# Which side chains suit the helical face of a Mycolicibacterium DUF3263 protein?

The target is a DUF3263 domain-containing protein from Mycolicibacterium, and the binder is a nanobody. The site sets a mixed chemical problem: a mostly helical surface where greasy patches sit close to acids and arginines. A binder has to cover the first without stranding the second, or placing like charges together. Structures and binding effects alike are computed here, not measured.

Target sequence: MATLNDLEQRMLDLEREDWSTSPGGKELAIRERLGLRVMRYYQLLNRLITTEAALAYDPITVNRLLRIRDRRHEAREKARA

Starting nanobody: QVQLQESGGGLVQPGGSLRLSCAASGTISSIKAMGWYRQAPGKERELVASIFRSGKTYYAESVEGRFTISRDNVKNTLYLQMNSLKPEDTAMYYCRDVFSLSWGQGTQVTVSS

Predicted structure:
Amino acid sequence: MATLNDLEQRMLDLEREDWSTSPGGKELAIRERLGLRVMRYYQLLNRLITTEAALAYDPITVNRLLRIRDRRHEAREKARA
Amino acid sequence: QVQLQESGGGLVQPGGSLRLSCAASGTISSIKAMGWYRQAPGKERELVASIFRSGKTYYAESVEGRFTISRDNVKNTLYLQMNSLKPEDTAMYYCRDVFSLSWGQGTQVTVSS
């Protein structure tokens, strides 16, 4: 089973933190701690959370992120109907 | 695409047991992770247990020690053995490929005296 590289682990560790009251702080942390542009970070994160390695590393965080993905998908399906 | 069908739900008294089944229309051995989820009325769906292709398992804290997920690749069936059932386990139970976006109809489990 593949394991996460350092950047992937740090991305999930950053997601584990509570950003609900500081979304601008999260964008700064992405740039300063990870060296990523915000758009690139979310592109990588979306691919990362559908991997076995990510789920095994932090199942609580990954399952929360997958639940958010499920909500977005359901909202798109309702708008299309 | 593998189609999945839940079964085995029912009414059981507290302390009782049930085994849920998730029958697949195709081969499940290639699916990276499969899971059981549940949704109680008025609550969001939650992951209860998952099993990776490697055979490693994950359990929600609320069910650890009471529930056992397993997979039979010959029968193409995922199981959830639920022991020591409590009223708070009452929910509609679903199985799926953890990374899929689709849900089946589910199977109802009701734990009440």

Residues are numbered sequentially along each chain. In the starting model, the binder's Phe99 and Leu101 (CDR3) and Phe52 and Tyr58 (CDR2) supply greasy contacts, while its Glu44 and Arg96 form salt bridges with the target. This nanobody is the first baseline; each mutant is compared with the baseline of its moment.

## K32E

What happens when the binder's Lys32, in CDR1, becomes glutamate? The lysine only grazes the target's Glu52, a residue of opposite charge.

Prediction: a loss, so the baseline keeps Lys32. The model offers no trustworthy placement for Glu32. A likely reason is repulsion, since the substitution sets an acid near the target's acidic Glu52.

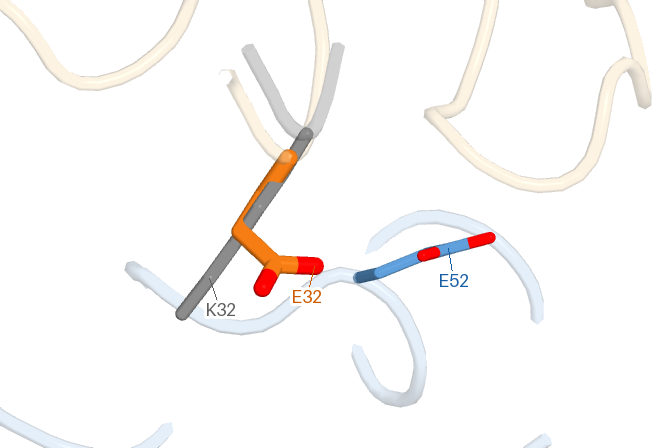
K32E near the target's Glu52, with the old side chain in gray, the new one in orange and the target in blue. Only one of the repeated predictions is pictured each time, with dashes for its possible hydrogen bonds; the discussion ignores those that don't recur across predictions.

## K32W and Y58F

Can two aromatic side chains do better? K32W replaces the lysine that lightly touches the target's Glu52, and Y58F removes the hydroxyl from a CDR2 tyrosine that rests against the target's Pro59.

Prediction: this double mutant is expected to reduce affinity, and the baseline stands. Neither new residue is placed reliably, so the contacts don't explain the result. Nor can the loss be assigned to one substitution.

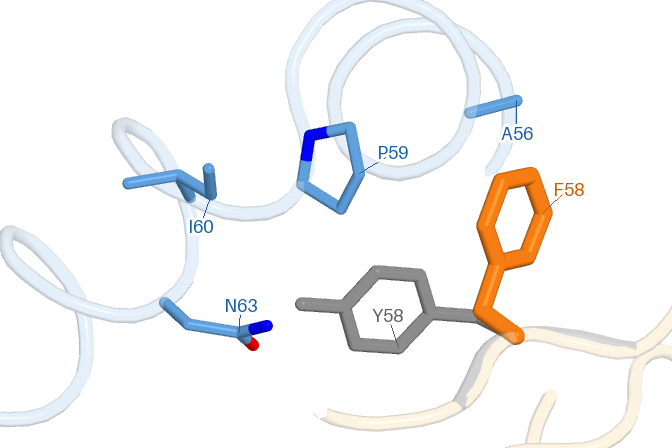
Y58F laid onto the earlier design's pose, with the target's Ala56, Pro59, Ile60 and Asn63.

## F99H

How much does the phenyl ring of Phe99 matter? This CDR3 residue lies against the target's Thr50, Thr51 and Leu66, and its backbone hydrogen-bonds to the target's Arg69. Histidine keeps a ring, but a smaller and more polar one.

Prediction: binding is badly impaired, and Phe99 stays. The pose is too uncertain to show what His99 touches. The ring's added polarity probably suits a partly greasy surface poorly.

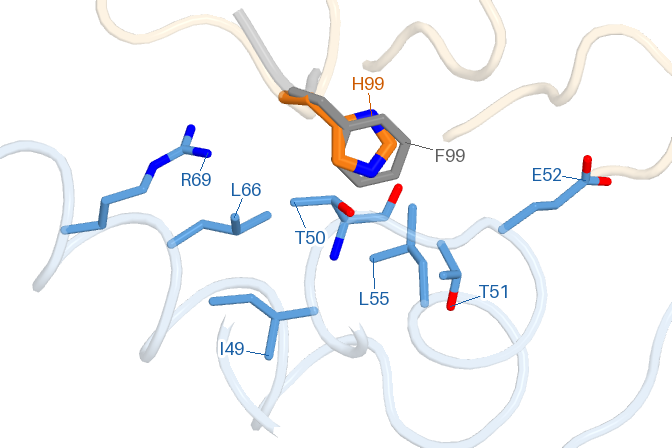
F99H with the target's Ile49, Thr50, Thr51, Glu52, Leu55, Leu66 and Arg69.

## F99Y and S100N

Would tyrosine, a closer relative of phenylalanine, be tolerated at 99 if Ser100 also becomes asparagine? Phe99 has the contacts just described, and the backbone of Ser100 also hydrogen-bonds to the target's Arg69.

Prediction: the double mutant underperforms the baseline in silico by a wide margin and is not carried forward. No dependable contacts can be read for either new residue. Tyrosine's hydroxyl may be unwelcome beside Leu66 of the target, but S100N could equally be at fault.

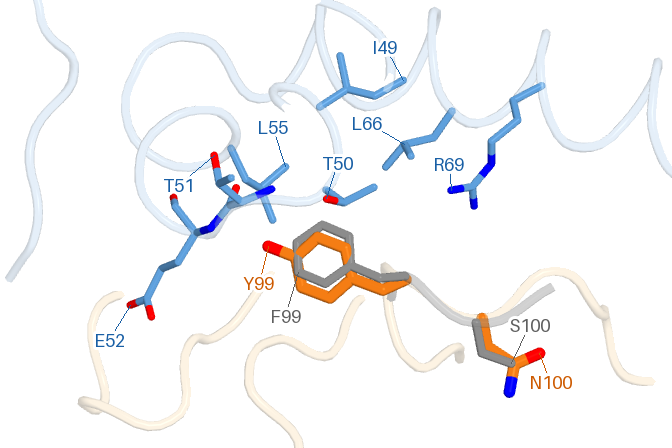
F99Y and S100N with the target's Ile49, Thr50, Thr51, Glu52, Leu55, Leu66 and Arg69.

## L101K

Does the end of CDR3 accept a positive charge? The binder's Leu101 nestles against the target's Arg69 and His73, and the substitution puts lysine there.

Prediction: the mutant is much less likely to bind, by the model, so Leu101 remains. Lys101 has no confidently modelled contacts. The simplest inference is that a second positive charge beside the target's Arg69 is unfavorable.

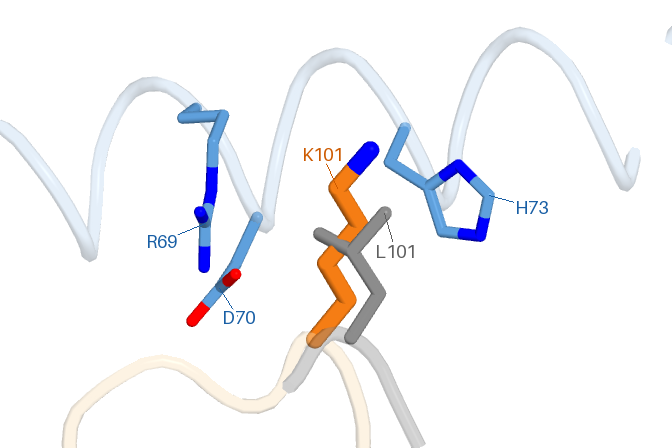
L101K with the target's Arg69, Asp70 and His73.

## Y58I

What if the aromatic ring at 58 gives way to a branched aliphatic chain? The binder's Tyr58 contacts the target's Pro59.

Prediction: a gain. Ile58 is carried forward in a new baseline. It still sits against Pro59, so the listed contacts alone don't account for the improvement; perhaps a compact aliphatic side chain simply suits this spot better than a large aromatic one.

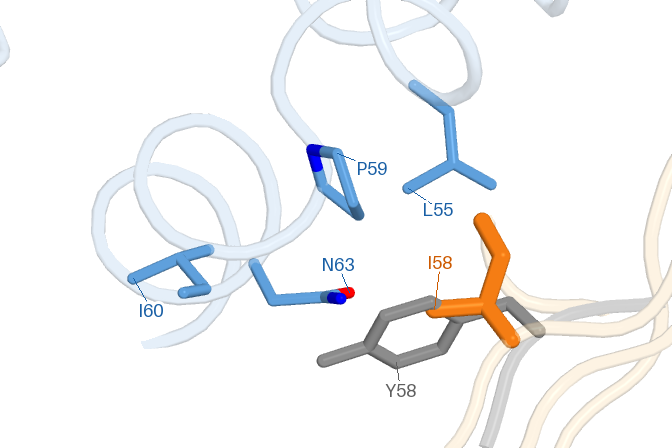
Y58I with the target's Leu55, Pro59, Ile60 and Asn63.

## I58V and R96H

Can Ile58 be trimmed to valine while Arg96 becomes histidine? Ile58 touches the target's Pro59. Arg96, in CDR3, forms a salt bridge with the target's Asp70, although it also lies near the like-charged Arg69.

Prediction: binding is strongly impaired, and the baseline is unchanged. The modelled pose is not reliable enough to assign new contacts. Histidine usually carries less positive charge than arginine, which could weaken the pairing with Asp70, but this mutant doesn't separate the two substitutions.

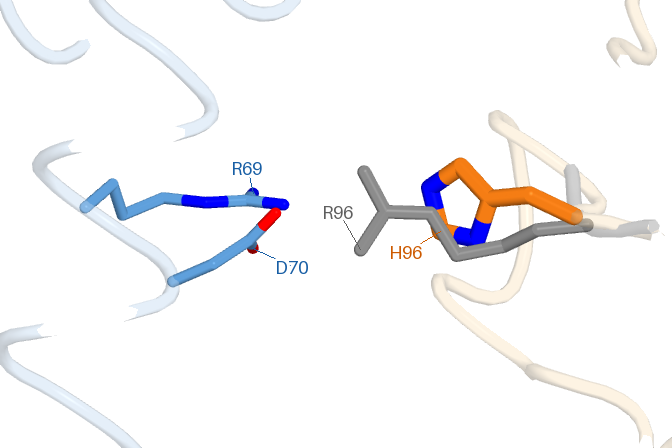
R96H laid onto the earlier design's pose, with the target's Arg69 and Asp70.

## F99S and L101Q

How does the interface respond when two greasy CDR3 residues turn polar together? In the current baseline, Phe99 reaches the target's Thr50, Thr51, Glu52, Leu55 and Leu66, with its backbone hydrogen-bonded to Arg69. Leu101 covers the target's Arg69 and His73.

Prediction: a large loss, and both original residues stay. Ser99 and Gln101 cannot be placed with confidence. Losing greasy surface is the probable cause, though the share owed to each position is unknown.

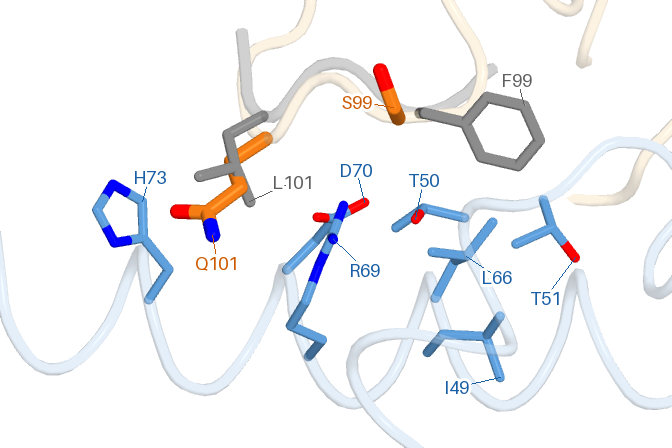
F99S and L101Q with the target's Ile49, Thr50, Thr51, Leu66, Arg69, Asp70 and His73.

## K32E with Ile58 in place

Does glutamate at 32 fare differently now that the baseline carries Ile58? Lys32 here makes fuller contact with the target's Glu52 than it did at the start.

Prediction: the substitution is expected to reduce affinity greatly, so Lys32 is kept. Again, no firm position emerges for Glu32. Replacing an attractive charge pairing with a repulsive one remains the likely explanation.

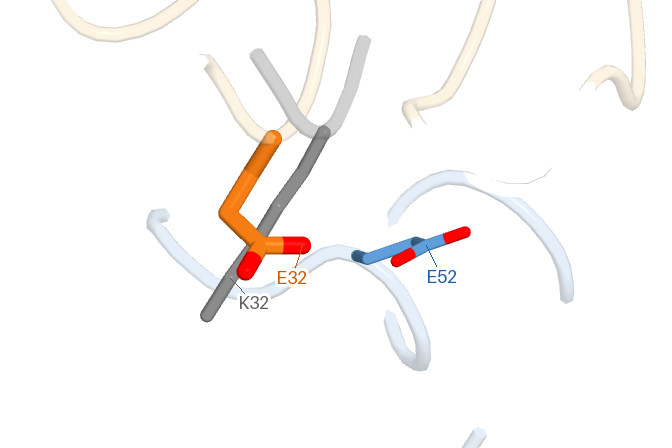
K32E near the target's Glu52, in the design that carries Ile58.

## I58V

What does valine do at 58 on its own? The substitution shortens the binder's Ile58, which contacts the target's Pro59, and keeps its branched, aliphatic character.

Prediction: the mutant underperforms in silico, and Ile58 stays. Val58 still meets Pro59, so the contact survives; valine's smaller greasy surface may cover the target less well. This plain loss is milder than the large one seen when R96H came along, which suggests that histidine at 96 adds harm.

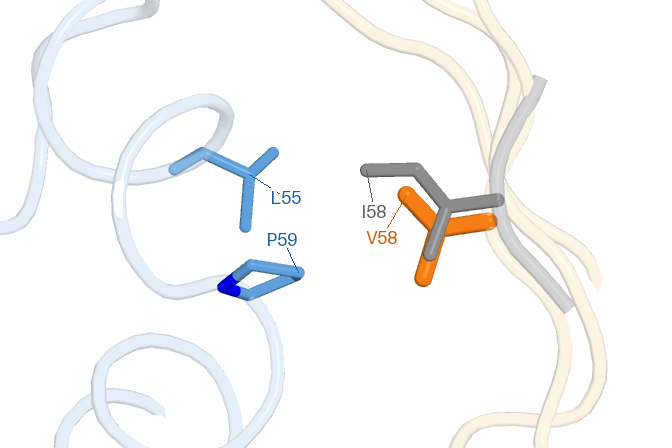
I58V with the target's Leu55 and Pro59.

## F52L and V98I

Can the greasy surface be redistributed between CDR2 and CDR3? F52L replaces a ring that covers the target's Glu52, Leu55 and Ala56. V98I enlarges a residue that touches the target's Leu55.

Prediction: binding is about unchanged, so the baseline is not replaced. Leu52 touches its old partners only lightly, and Ile98 still meets Leu55. The backbone of the binder's Arg53 gains a hydrogen bond to the target's Glu52, which may offset the thinner contact at 52.

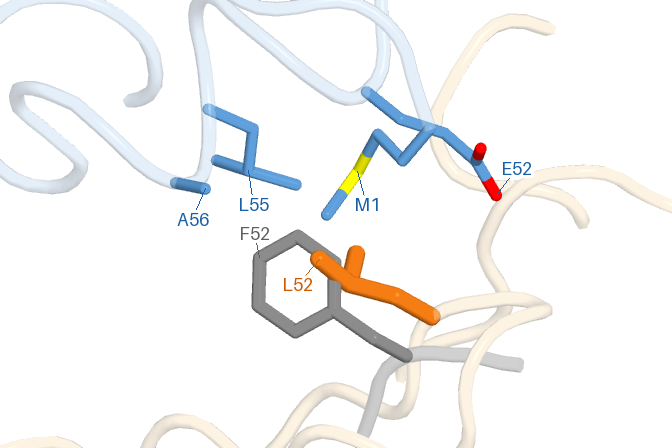
F52L with the target's Met1, Glu52, Leu55 and Ala56.

## R96N

Is the charge of Arg96 needed, or will a neutral polar residue do? The arginine bridges to the target's Asp70 while lying close to Arg69, and asparagine would remove both the attraction and the repulsion.

Prediction: a loss, so Arg96 stays. Asn96 holds no steady contact with the target. Elsewhere, the binder's Tyr37 gains a hydrogen bond to Asn63 and its Trp103 a contact with Arg67, but these apparently don't make up for the lost salt bridge.

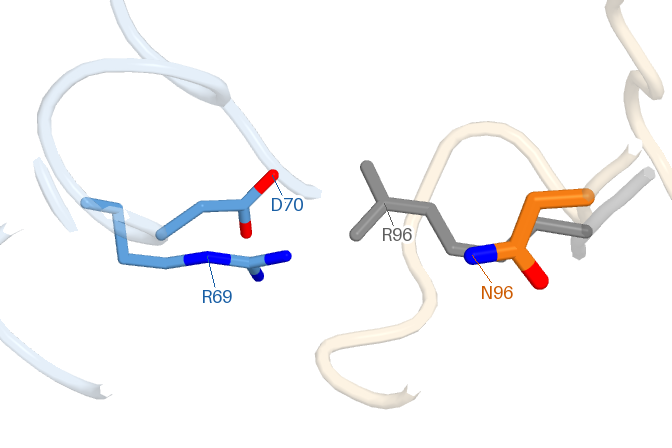
R96N with the target's Arg69 and Asp70.

## F52L alone

What does leucine at 52 do when Val98 is left as it is? The baseline's Phe52 lies over the target's Glu52, Leu55 and Ala56.

Prediction: the mutant outperforms the baseline in silico, and Leu52 is carried forward. It keeps its contact with Leu55 and Ala56. The backbone of the binder's Arg53 now hydrogen-bonds to the target's Glu52, and the side chain of Lys56 to the backbone of Ala56. A smaller residue at 52 may let these neighbors engage. Since F52L with V98I brought no gain, the isoleucine probably cancels the benefit.

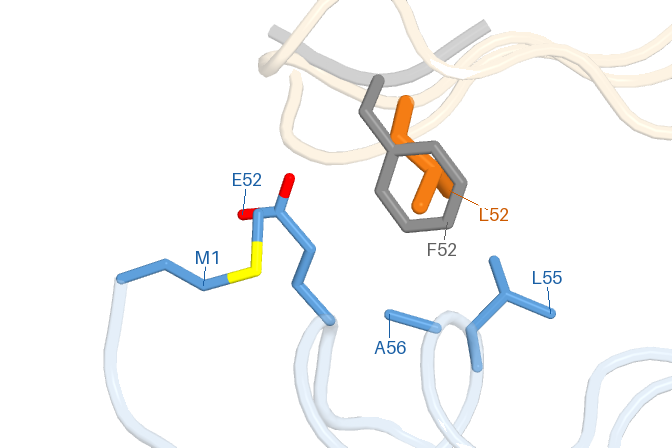
F52L as a single substitution, with the target's Met1, Glu52, Leu55 and Ala56.

## K32E and K56M

What if two lysines are replaced at once? Lys32 now only brushes the target's Glu52, while the side chain of Lys56 hydrogen-bonds to the backbone of the target's Ala56. The substitutions bring in glutamate and methionine.

Prediction: binding improves, and both changes join the baseline. Met56 exchanges the hydrogen bond for greasy contact with Ala56, a plausible benefit. Glu32 rests against the target's Glu52 despite their like charges, and the binder's Glu44 loses its salt bridge with Arg67. K32E alone was a loss on both earlier baselines, but K56M was never tried alone, so the gain belongs to the pair.

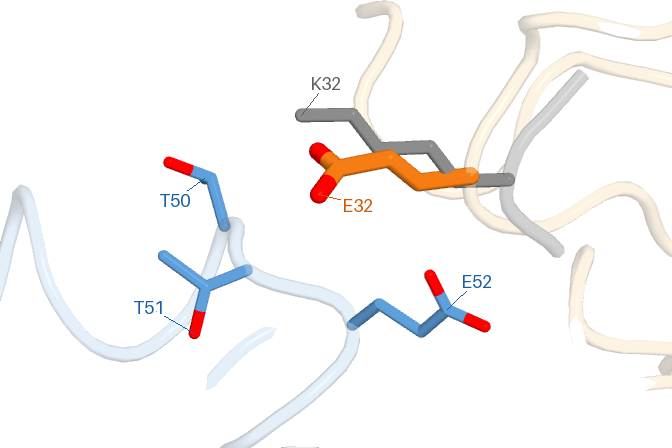
K32E with the target's Thr50, Thr51 and Glu52.

## I58T and L101A

Can two greasy contacts be cut back together? Ile58 now covers the target's Leu55 and Pro59, and Leu101 covers Arg69 and His73. Threonine is more polar than isoleucine, and alanine is much smaller than leucine.

Prediction: the double mutant is far less likely to bind, by the model, and the baseline holds. Thr58 has no lasting contact, Ala101 only skims the target's Arg69 and Asp70, and the whole binder sits differently. Lost greasy contact fits this picture, without showing which substitution matters more.

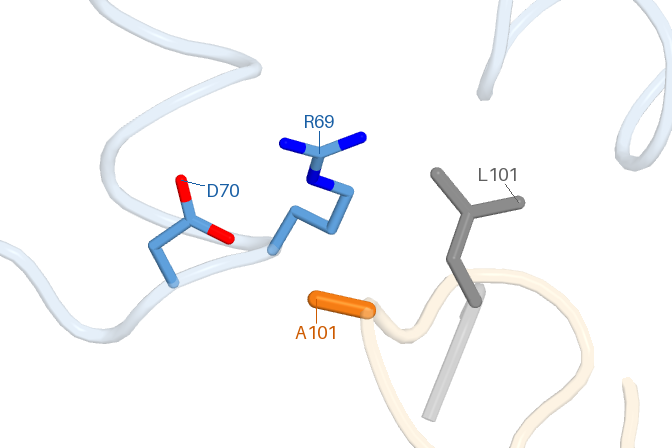
L101A with the target's Arg69 and Asp70, the old binder laid onto the new pose.

## R53Y

Could an aromatic residue replace Arg53? This CDR2 arginine pairs with the target's Glu52 twice over, through a salt bridge and a backbone hydrogen bond.

Prediction: a large loss, so Arg53 is retained. Nothing definite can be said about where Tyr53 lies. Tyrosine lacks the positive charge needed for the salt bridge, which is the likeliest reason.

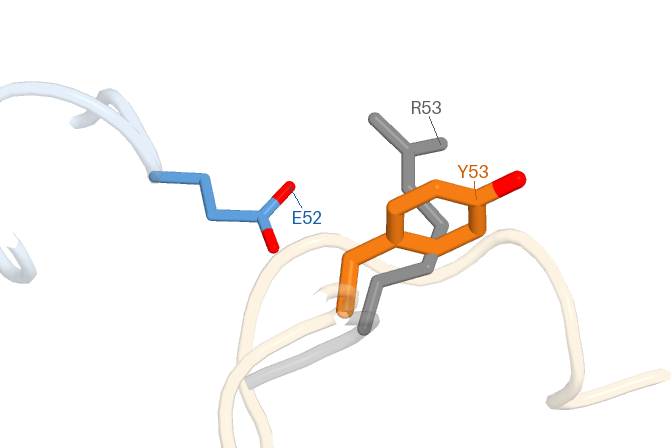
R53Y laid onto the earlier design's pose, with the target's Glu52.

## L52Y and S54A

Will position 52 take a tyrosine if Ser54 becomes alanine? Leu52 covers the target's Glu52, Leu55 and Ala56, and the backbone of Ser54 hydrogen-bonds to Glu52.

Prediction: binding is severely impaired, and the baseline remains. No reliable contacts are modelled for Tyr52 or Ala54. Tyrosine's bulk may not fit where leucine does, but S54A is not tested separately.

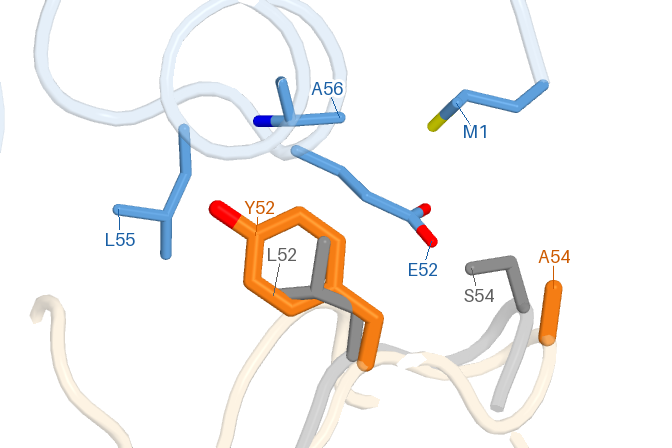
L52Y and S54A laid onto the earlier design's pose, with the target's Met1, Glu52, Leu55 and Ala56.

## The best design overall

The best design is the last baseline, which carries K32E, F52L, K56M and Y58I. It is predicted to bind far better than the starting nanobody, and its interface is modelled with confidence.

Final nanobody: QVQLQESGGGLVQPGGSLRLSCAASGTISSIEAMGWYRQAPGKERELVASILRSGMTIYAESVEGRFTISRDNVKNTLYLQMNSLKPEDTAMYYCRDVFSLSWGQGTQVTVSS

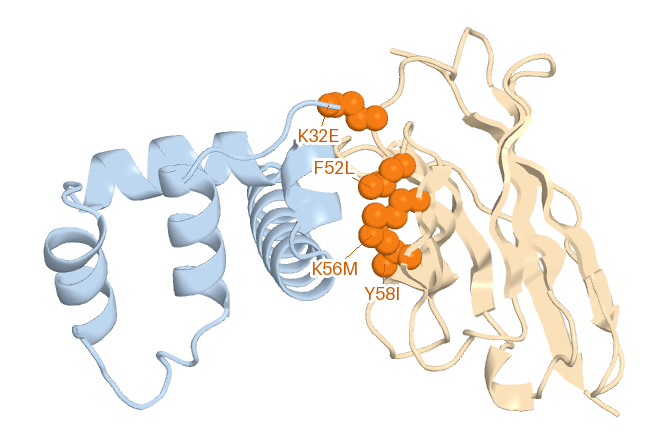
The whole final complex, with the target in pale blue, the binder in pale orange and the side chains that differ from the start as orange spheres.

## What does this target want from a binder?

The predictions favor greasy side chains of the right size over the target's greasy patches. At 99, phenylalanine is preferred: histidine alone brings a large loss, and tyrosine and serine fail in combinations. At 101, leucine suits the surface by Arg69 and His73; lysine alone is strongly disfavored, while glutamine and alanine fail only alongside other changes.

In CDR2, the target's Leu55, Ala56 and Pro59 favor compact aliphatic residues. Leucine beats phenylalanine at 52, and isoleucine beats both tyrosine and valine at 58. Val98 is best left alone, since V98I seems to cancel the benefit of F52L.

Charge matters where it finds a partner. Arg53 should stay to meet the target's Glu52, and Arg96 to meet Asp70, even with Arg69 nearby. Position 32 is less settled: glutamate is unfavorable alone on the earlier baselines, yet part of a winning pair with methionine at 56. The two are best treated as a unit until each is tested in the final design.

The main things to avoid, by these predictions, are polar or charged replacements at 99 and 101, and the loss of positive charge at 53 or 96. Glu44, Leu47 and Trp103 also touch the target in the final model, but no substitution tests them, so their importance remains open.